# Recognizing a strand surface on a bacterial DUF4387 protein

A tryptophan, with its broad indole ring, was the most distinctive residue of this site on a bacterial DUF4387 domain-containing protein. It lay among strands that also presented phenylalanines, aliphatic side chains and charged groups. The binder was a minibinder of 69 residues. Nothing was measured at the bench: all structures and outcomes were computed predictions.

Target sequence: MTTTTTTTTTTTDHRTIGDVAELVRSKNAGPFWVTLDVFCDDDASFALVAADGVVTESRIAAAYRVDADHVRIFRMPNIRVVKVSFPRRVSSGSALDHDVHAGQQHVPLQRIPLTPEVC

Starting binder sequence: SPPKSIKELKEEARELLKELSPYDPELVQIFLADVEDDDEEINPEIRGLMIAYYEALIEILEQEIAARQ

The two are predicted to dock like this:
Amino acid sequence: MTTTTTTTTTTTDHRTIGDVAELVRSKNAGPFWVTLDVFCDDDASFALVAADGVVTESRIAAAYRVDADHVRIFRMPNIRVVKVSFPRRVSSGSALDHDVHAGQQHVPLQRIPLTPEVC
Amino acid sequence: SPPKSIKELKEEARELLKELSPYDPELVQIFLADVEDDDEEINPEIRGLMIAYYEALIEILEQEIAARQ
């Protein structure tokens, strides 16, 4: 039996922030804050990253295991940057920090899908 | 006049963050990483991007200060 496979290809593709960003970087602000920046090369890539429902407090909180109420998100369209900042989760299970390498703090952000979150 | 260096832009942003601190200390905490005294060399390939970033940060901080007036 034939199954309909093209129900709705309506909105966005299945790419992630890392697929369209020019640069994703992280910096620490003192011992307890993380700051991340997504730099985009053109207006189209920025529009995808900065769209409502893509970079959200809930997605960041899930990806970094932090309190969504403490996540701050800034959009800088003049230079095509989205900035995310939050307090670092205090790792009570210290073993969790074994998965965080100095050069990989930005990776969970890169994996966020460009498909808008539906709430 | 000559273009501002990244160090000069960081100093300007730091002064704006001091001005914001009575009004929004959490915002100040978030941007501290951008203005920490860090003399490490920046990759030349991204220097222009970083200058533009700090210029935009200064504009944002100025807007935040103006909103408090």

The binder's second helix lay against target Trp33 and Phe74, and its third against target Phe39, Met76 and Ile79. Each candidate carried several mutations in the binder and was compared with the reference, the best design up to that point.

## 1. Positions 30, 33 and 56

The candidate with isoleucine 30 to aspartate, alanine 33 to leucine and alanine 56 to isoleucine was predicted to bind far more weakly than the reference. It could not be placed reliably on the target. Binder Ile30 had nestled among target Trp33, Arg72, Phe74 and Ser85, where a carboxylate would be costly to bury. Both alanines had also touched the target, so their bulkier replacements may have crowded it.

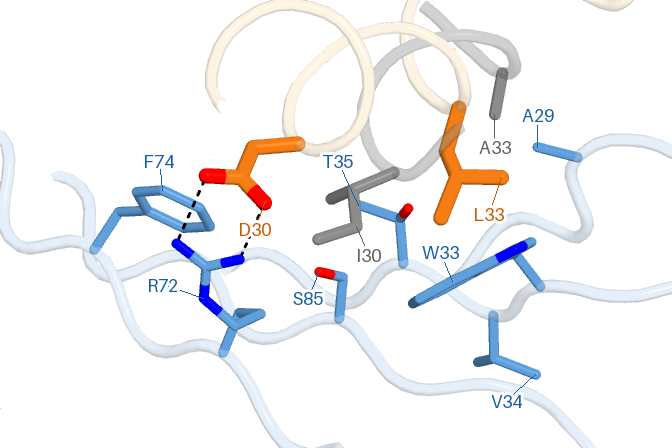
Isoleucine 30 to aspartate and alanine 33 to leucine near target Ala29, Trp33 and Phe74, with old side chains gray, new ones orange and target residues blue. The close-ups each come from a single predicted structure, whose polar contacts are dashed; some don't hold up in repeat predictions, and the text doesn't count them.

## 2. Positions 31, 33 and 53

When phenylalanine 31 to methionine, alanine 33 to phenylalanine and tyrosine 53 to phenylalanine were introduced, the computed verdict was impaired binding. No dependable pose emerged. Binder Tyr53 had rested on target Phe39, Met76, Ile79 and Val81 while hydrogen-bonding to Lys83. Phenylalanine kept the ring but lacked the hydroxyl, one possible cost among the three changes.

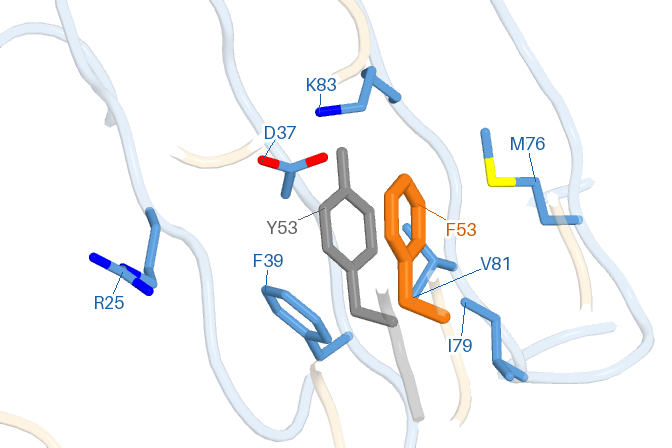
Tyrosine 53 to phenylalanine, with target Phe39, Met76, Ile79, Val81 and Lys83.

## 3. Positions 26, 31 and 56

In predicted binding, the candidate with glutamate 26 to valine, phenylalanine 31 to proline and alanine 56 to phenylalanine was severely impaired. Its placement was uncertain. Binder Phe31 had leaned on target Phe74 and Lys83. Proline, which lacks a backbone amide hydrogen, may have distorted the helix as well as removing that ring.

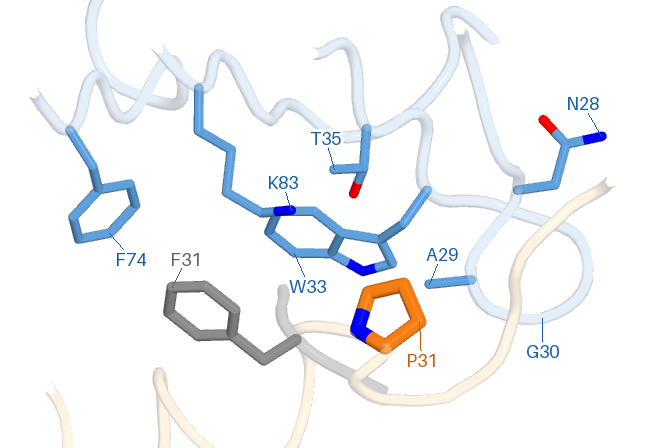
Phenylalanine 31 to proline near target Phe74 and Lys83, with the candidate laid onto the earlier design's pose.

## 4. Positions 26, 36 and 53

With glutamate 26 to glutamine, glutamate 36 to glutamine and tyrosine 53 to methionine swapped in, the design ended up a weaker predicted binder. Again the pose was unresolved. Methionine offered neither the flat ring nor the hydroxyl of binder Tyr53, and the glutamines removed negative charge from a helix facing several basic target residues. Either could have mattered.

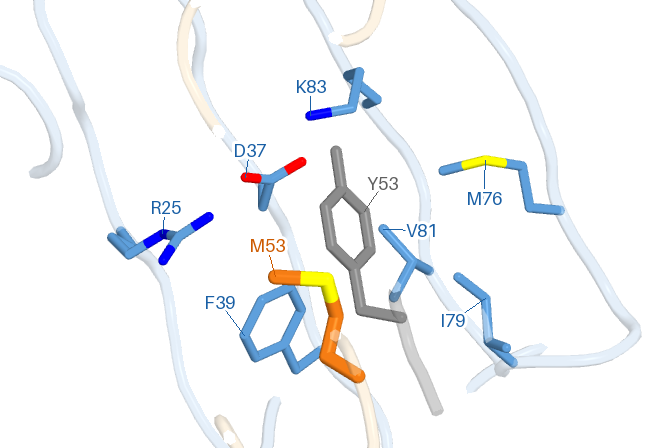
Tyrosine 53 to methionine, with target Phe39, Met76, Ile79 and Lys83.

## 5. Positions 27, 29 and 49

Against the target, the form with leucine 27 to tryptophan, glutamine 29 to valine and leucine 49 to lysine was predicted to perform about on a par with the reference. The old side chains had touched target Phe74, Trp33 and Phe39, respectively, and all gave up those contacts. Binder Lys49 instead met target Glu22 and formed a salt bridge with Asp41, perhaps offsetting the losses. The starting design remained the reference.

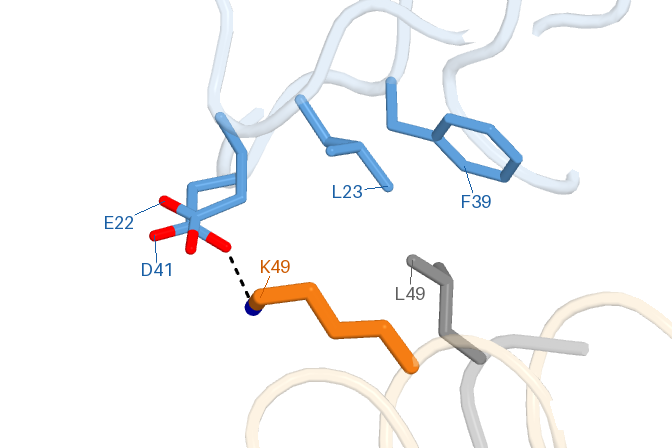
Leucine 49 to lysine, with target Glu22, Phe39 and Asp41.

## 6. Positions 28, 46 and 49

Predicted binding after valine 28 to alanine, isoleucine 46 to tyrosine and leucine 49 to methionine was better than that of the reference. In the binder's loop, Ile46 had made no lasting contact, whereas Tyr46 reached target Glu22 and Leu23. The flexible binder Met49 kept target Phe39 and added Glu22, while position 28 stayed clear of the target. The wider interface probably explained the gain, and all three mutations were carried forward.

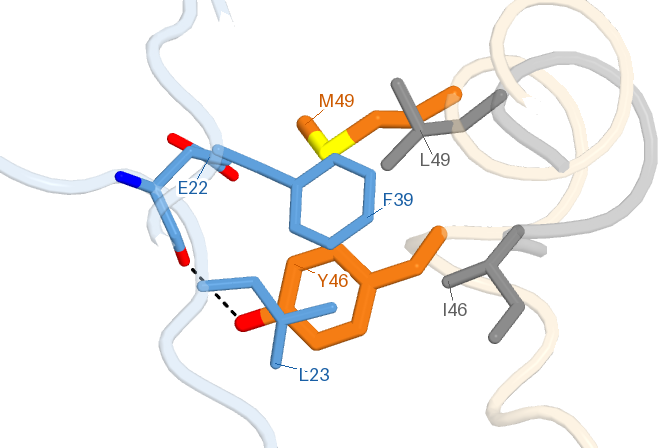
Leucine 49 to methionine and isoleucine 46 to tyrosine, with target Glu22, Leu23 and Phe39.

## 7. Positions 11, 31 and 45

The candidate with glutamate 11 to alanine, phenylalanine 31 to tyrosine and glutamate 45 to lysine was predicted to bind more tightly than the reference. Binder Glu45 had sat near the like charge of target Glu22, and lysine, though only grazing that residue, plausibly relieved the repulsion. Binder Tyr31 kept target Lys83 but left Met76, and Ala11 made no stable contact. Elsewhere, binder Glu40 gained a salt bridge with target Arg25. This candidate became the reference.

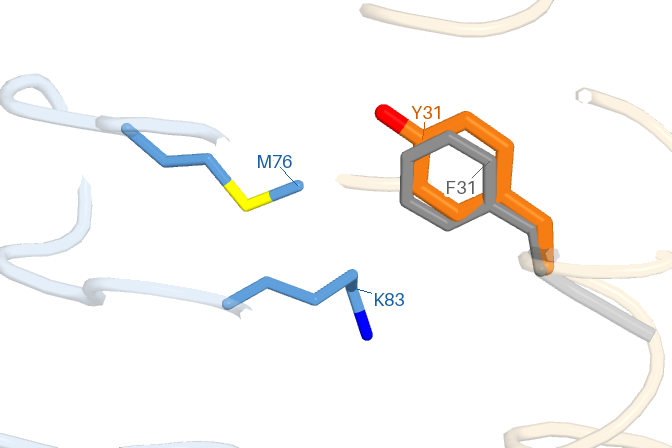
Phenylalanine 31 to tyrosine, with target Met76 and Lys83.

## 8. Positions 5, 38, 58 and 59

When serine 5 to threonine, aspartate 38 to glutamate, isoleucine 58 to valine and glutamate 59 to aspartate were introduced, the computed verdict was improved binding. None of these positions held a persistent contact before or after, so the interface offered no explanation. All four conservative mutations were retained.

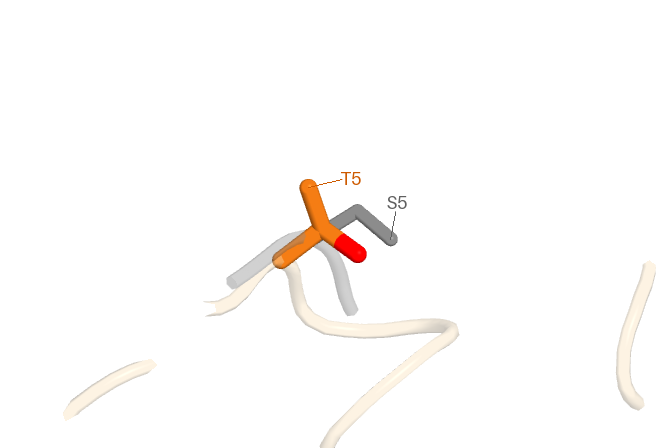
Serine 5 to threonine, with no target residue close enough to be drawn.

## 9. Positions 30, 33 and 50

In predicted binding, the candidate with isoleucine 30 to asparagine, alanine 33 to threonine and methionine 50 to isoleucine was greatly impaired. Binder Asn30 kept target Phe74 and hydrogen-bonded to Ser85, but lost Trp33 and Arg72. Binder Thr33 traded target Lys27 for Trp33 and a hydrogen bond to Thr35, while Ile50 kept target Phe39 and added Arg25. The new polar bonds apparently could not replace the lost packing.

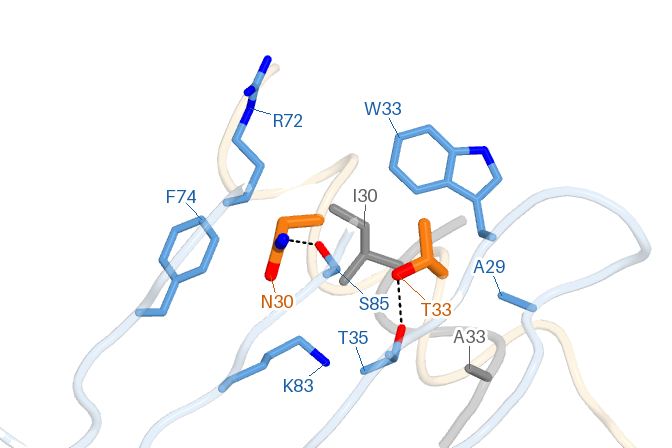
Isoleucine 30 to asparagine and alanine 33 to threonine, with target Trp33, Thr35, Phe74 and Ser85.

## 10. Positions 30, 33 and 46

With isoleucine 30 to valine, alanine 33 to tyrosine and tyrosine 46 to asparagine swapped in, the design ended up a much weaker predicted binder. Binder Val30, a carbon shorter, no longer reached target Arg72 or Phe74, and Tyr33 lost target Lys27. Binder Tyr46 had hydrogen-bonded to the backbone of target Glu22, whereas asparagine merely brushed Leu23. Contact thus thinned at all three positions.

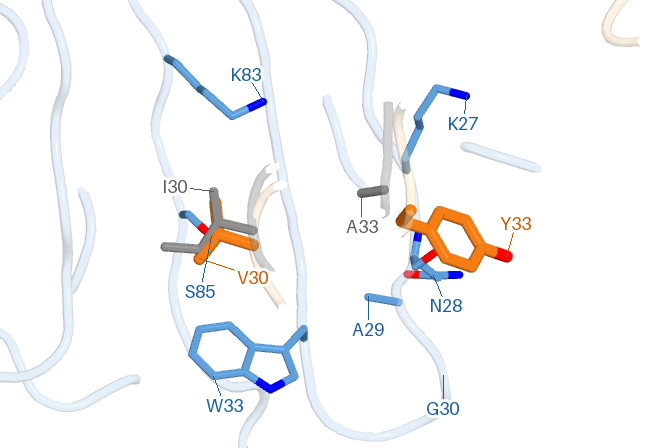
Isoleucine 30 to valine and alanine 33 to tyrosine, with target Lys27, Ala29, Trp33 and Ser85.

## 11. Positions 29, 33, 40 and 49

Against the target, the form with glutamine 29 to histidine, alanine 33 to tyrosine, glutamate 40 to aspartate and methionine 49 to tyrosine was predicted to perform far worse than the reference. Binder His29 left target Trp33, and both Tyr33 and the shorter Asp40 lost target Lys27. Binder Tyr49 added a hydrogen bond to the backbone of target Cys40, but Tyr46 lost its own to target Glu22, suggesting a shifted fit.

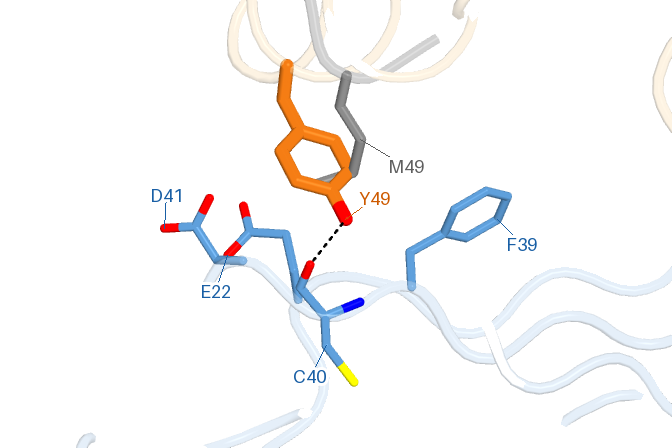
Methionine 49 to tyrosine, with target Glu22, Phe39 and Cys40.

## 12. Positions 26, 27, 49 and 56

Predicted binding after glutamate 26 to tyrosine, leucine 27 to arginine, methionine 49 to leucine and alanine 56 to leucine was far worse than that of the reference. Binder Tyr26 could not keep glutamate's salt bridge with target Arg72, and Leu49 exchanged target Glu22 and Phe39 for Leu23. Positions 27 and 56 kept their partners, but unmutated binder Ile30 slipped off target Trp33, so the disturbance seemed to spread.

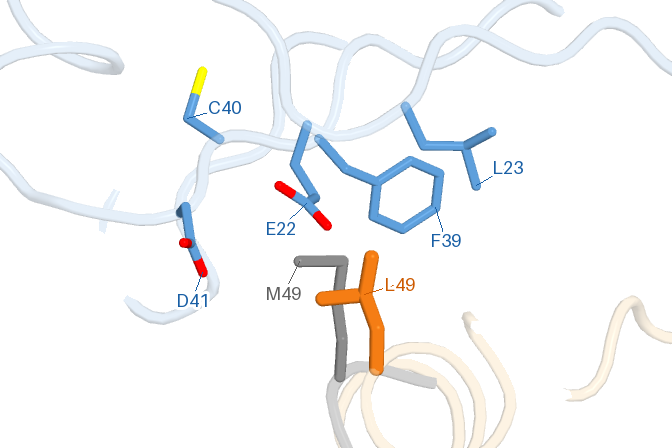
Methionine 49 to leucine, with target Glu22, Leu23 and Phe39.

## 13. Positions 36, 40 and 46

The candidate with glutamate 36 to lysine, glutamate 40 to proline and tyrosine 46 to leucine was predicted to bind far more weakly than the reference. Position 36 remained marginal, but binder Pro40 gave up the salt bridge with target Lys27, and Leu46 lost target Glu22 and scarcely met Leu23. Binder Asp39 paired with target Arg25 and Lys27, apparently without making up the difference.

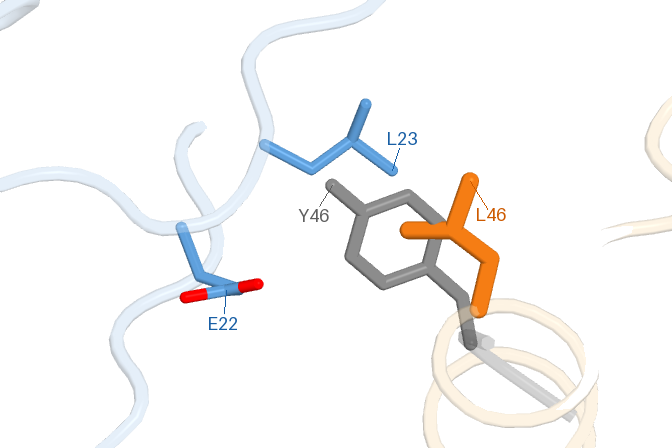
Tyrosine 46 to leucine, with target Glu22 and Leu23.

## 14. Positions 50, 53 and 56

When methionine 50 to tryptophan, tyrosine 53 to arginine and alanine 56 to serine were introduced, the computed verdict was a large impairment of binding. Binder Arg53 paired with target Asp37 but lost Ile79 and Val81, and brought positive charge close to target Arg25, Lys27 and Lys83. Repulsion and lost packing probably outweighed the new pairing. Binder Trp50 stayed on target Phe39, and Ser56 added a hydrogen bond to target Asn78.

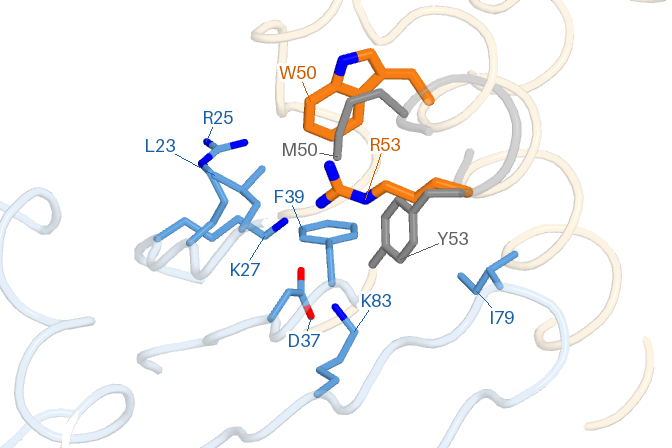
Tyrosine 53 to arginine and methionine 50 to tryptophan, with target Arg25, Lys27, Asp37, Phe39 and Lys83.

## 15. Positions 31, 46 and 58

In predicted binding, the candidate with tyrosine 31 to phenylalanine, tyrosine 46 to lysine and valine 58 to isoleucine was severely impaired. Binder Lys46 kept the hydrogen bond to the backbone of target Glu22 and added a salt bridge, but lost the ring's packing on Glu22 and Leu23. Polar bonds alone may have been insufficient there. The two reversions clouded that reading: binder Phe31 lost target Met76, while Ile58 stayed out of contact.

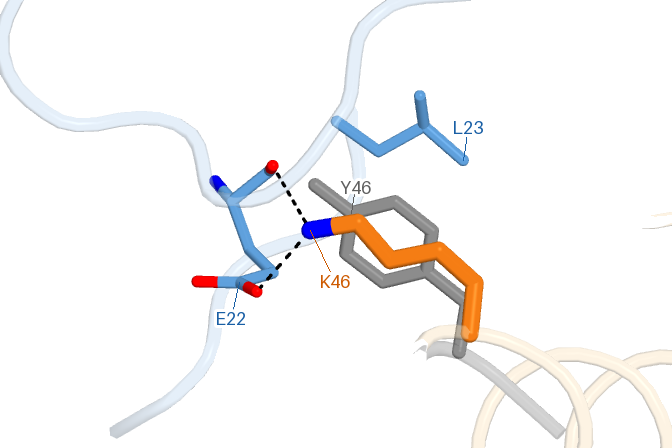
Tyrosine 46 to lysine, with target Glu22 and Leu23.

## 16. Positions 3, 47 and 57

With proline 3 to methionine, arginine 47 to isoleucine and leucine 57 to valine swapped in, the design ended up a stronger predicted binder. Neither old nor new side chains engaged the target consistently, so the contacts left the gain unexplained. This candidate became the reference.

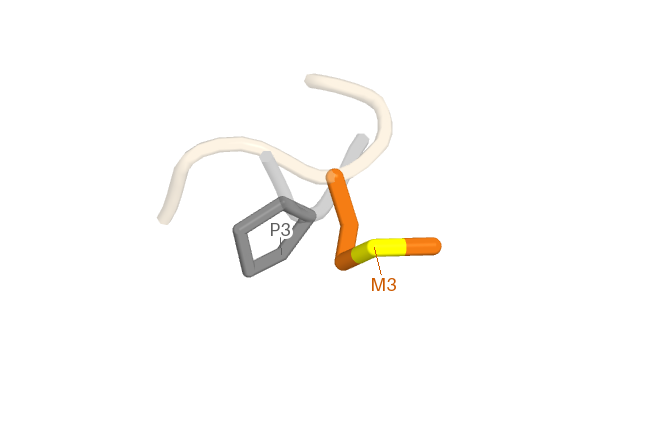
Proline 3 to methionine, with no target residue near enough to be drawn.

## 17. Positions 33, 34 and 53

Against the target, the form with alanine 33 to glutamine, aspartate 34 to tryptophan and tyrosine 53 to asparagine was predicted to perform far worse than the reference. Binder Trp34 touched target Thr35, Phe74 and Lys83 but forfeited aspartate's salt bridges with Arg25 and Lys83. Binder Gln33 moved onto target Trp33 and Thr35. Binder Asn53 still hydrogen-bonded to target Lys83 yet lost Met76, Ile79 and Val81. New contacts seemingly could not replace the charge pairing and nonpolar cover.

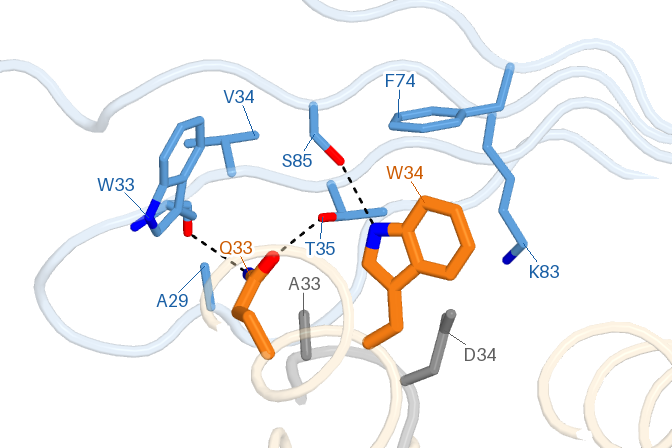
Aspartate 34 to tryptophan and alanine 33 to glutamine, with target Trp33, Thr35, Phe74 and Lys83.

## 18. Positions 30, 46 and 60

Predicted binding after isoleucine 30 to leucine, tyrosine 46 to asparagine and isoleucine 60 to valine was much worse than that of the reference. Binder Leu30 kept target Phe74 and met Lys83, but left Trp33, Thr35, Arg72 and Ser85. Because leucine is an isomer of isoleucine, this suggested that shape mattered. Binder Asn46 also lost its hold on target Glu22, and Val60 lost a faint contact with target Met76.

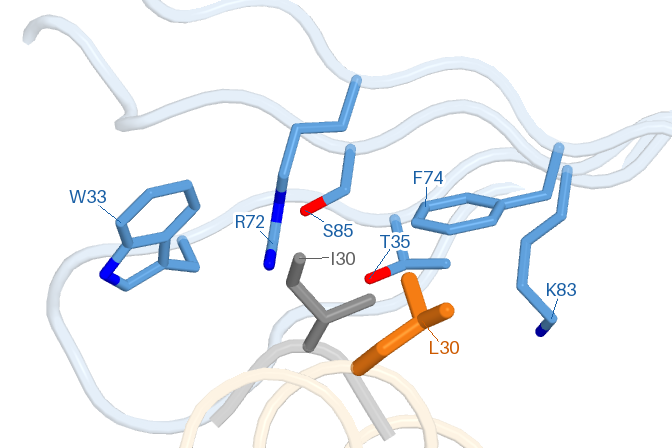
Isoleucine 30 to leucine, with target Trp33, Arg72, Phe74 and Lys83.

## 19. Positions 26, 33 and 50

The candidate with glutamate 26 to arginine, alanine 33 to lysine and methionine 50 to leucine was predicted to bind far more weakly than the reference. Binder Arg26 hydrogen-bonded to the backbone of target His70 but faced Arg72 with a like charge in place of a salt bridge. Binder Lys33 only skimmed the surface around target Lys27, while Leu50 kept target Phe39. Binder Gln29 and Ile30 both left target Trp33, perhaps because repulsion displaced their helix.

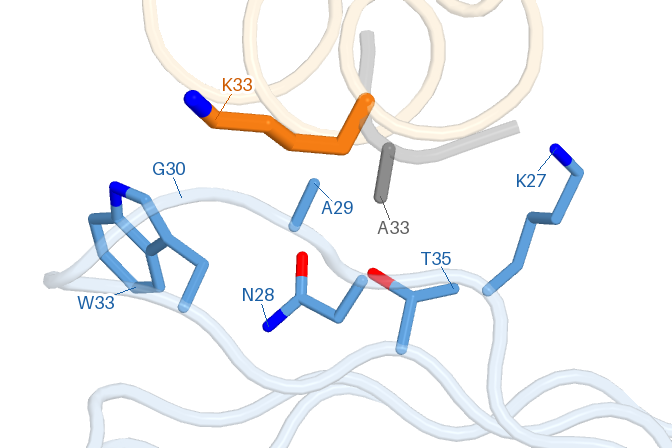
Alanine 33 to lysine, with target Lys27, Asn28, Gly30 and Trp33.

## The resulting design

Candidate 16 was the best overall, carrying the mutations of candidates 6, 7, 8 and 16. It was predicted to bind far better than the starting design, with a confidently modelled interface.

Final binder sequence: SPMKTIKELKAEARELLKELSPYDPELAQIYLADVEDEDEEINPKYIGMMIAYYEAVVDILEQEIAARQ

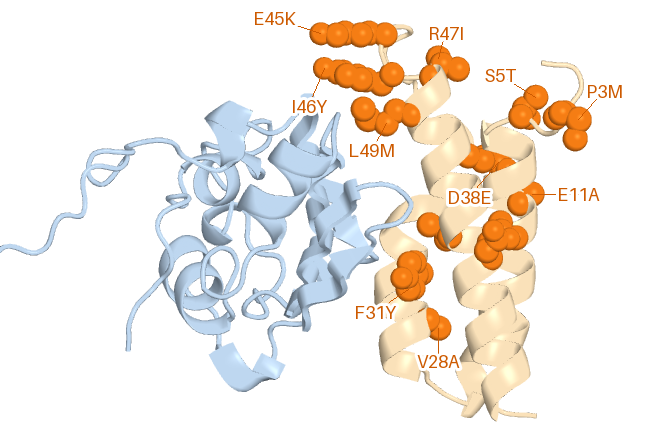
The whole final complex, with the target pale blue, the binder pale orange and side chains that differ from the start as orange spheres.

## What the target wanted from a binder

Because mutations always came in groups, each positional preference was an inference. The predictions favored two nonpolar anchors: binder Ile30 between target Trp33 and Phe74, and binder Tyr53 over target Phe39, Met76, Ile79 and Val81, with a hydrogen bond to Lys83. Beside them, they favored small alanines at binder positions 33 and 56, Tyr31 against target Lys83, and methionines at binder positions 49 and 50 against target Phe39. Binder Tyr46 extended the interface to target Glu22 and Leu23, combining ring packing with hydrogen bonds.

The favored charges complemented the surface. Binder Glu26 paired with target Arg72, binder Asp34 with target Arg25 and Lys83, binder Glu40 with target Arg25 and Lys27, and binder Lys45 with target Glu22.

The predictions argued against reshaping Ile30, replacing Tyr46 or Tyr53, enlarging either alanine, putting proline in the second helix, or aiming positive charge at the target's basic residues. Above all, they favored keeping well-fitted packing over trading it for additional polar bonds.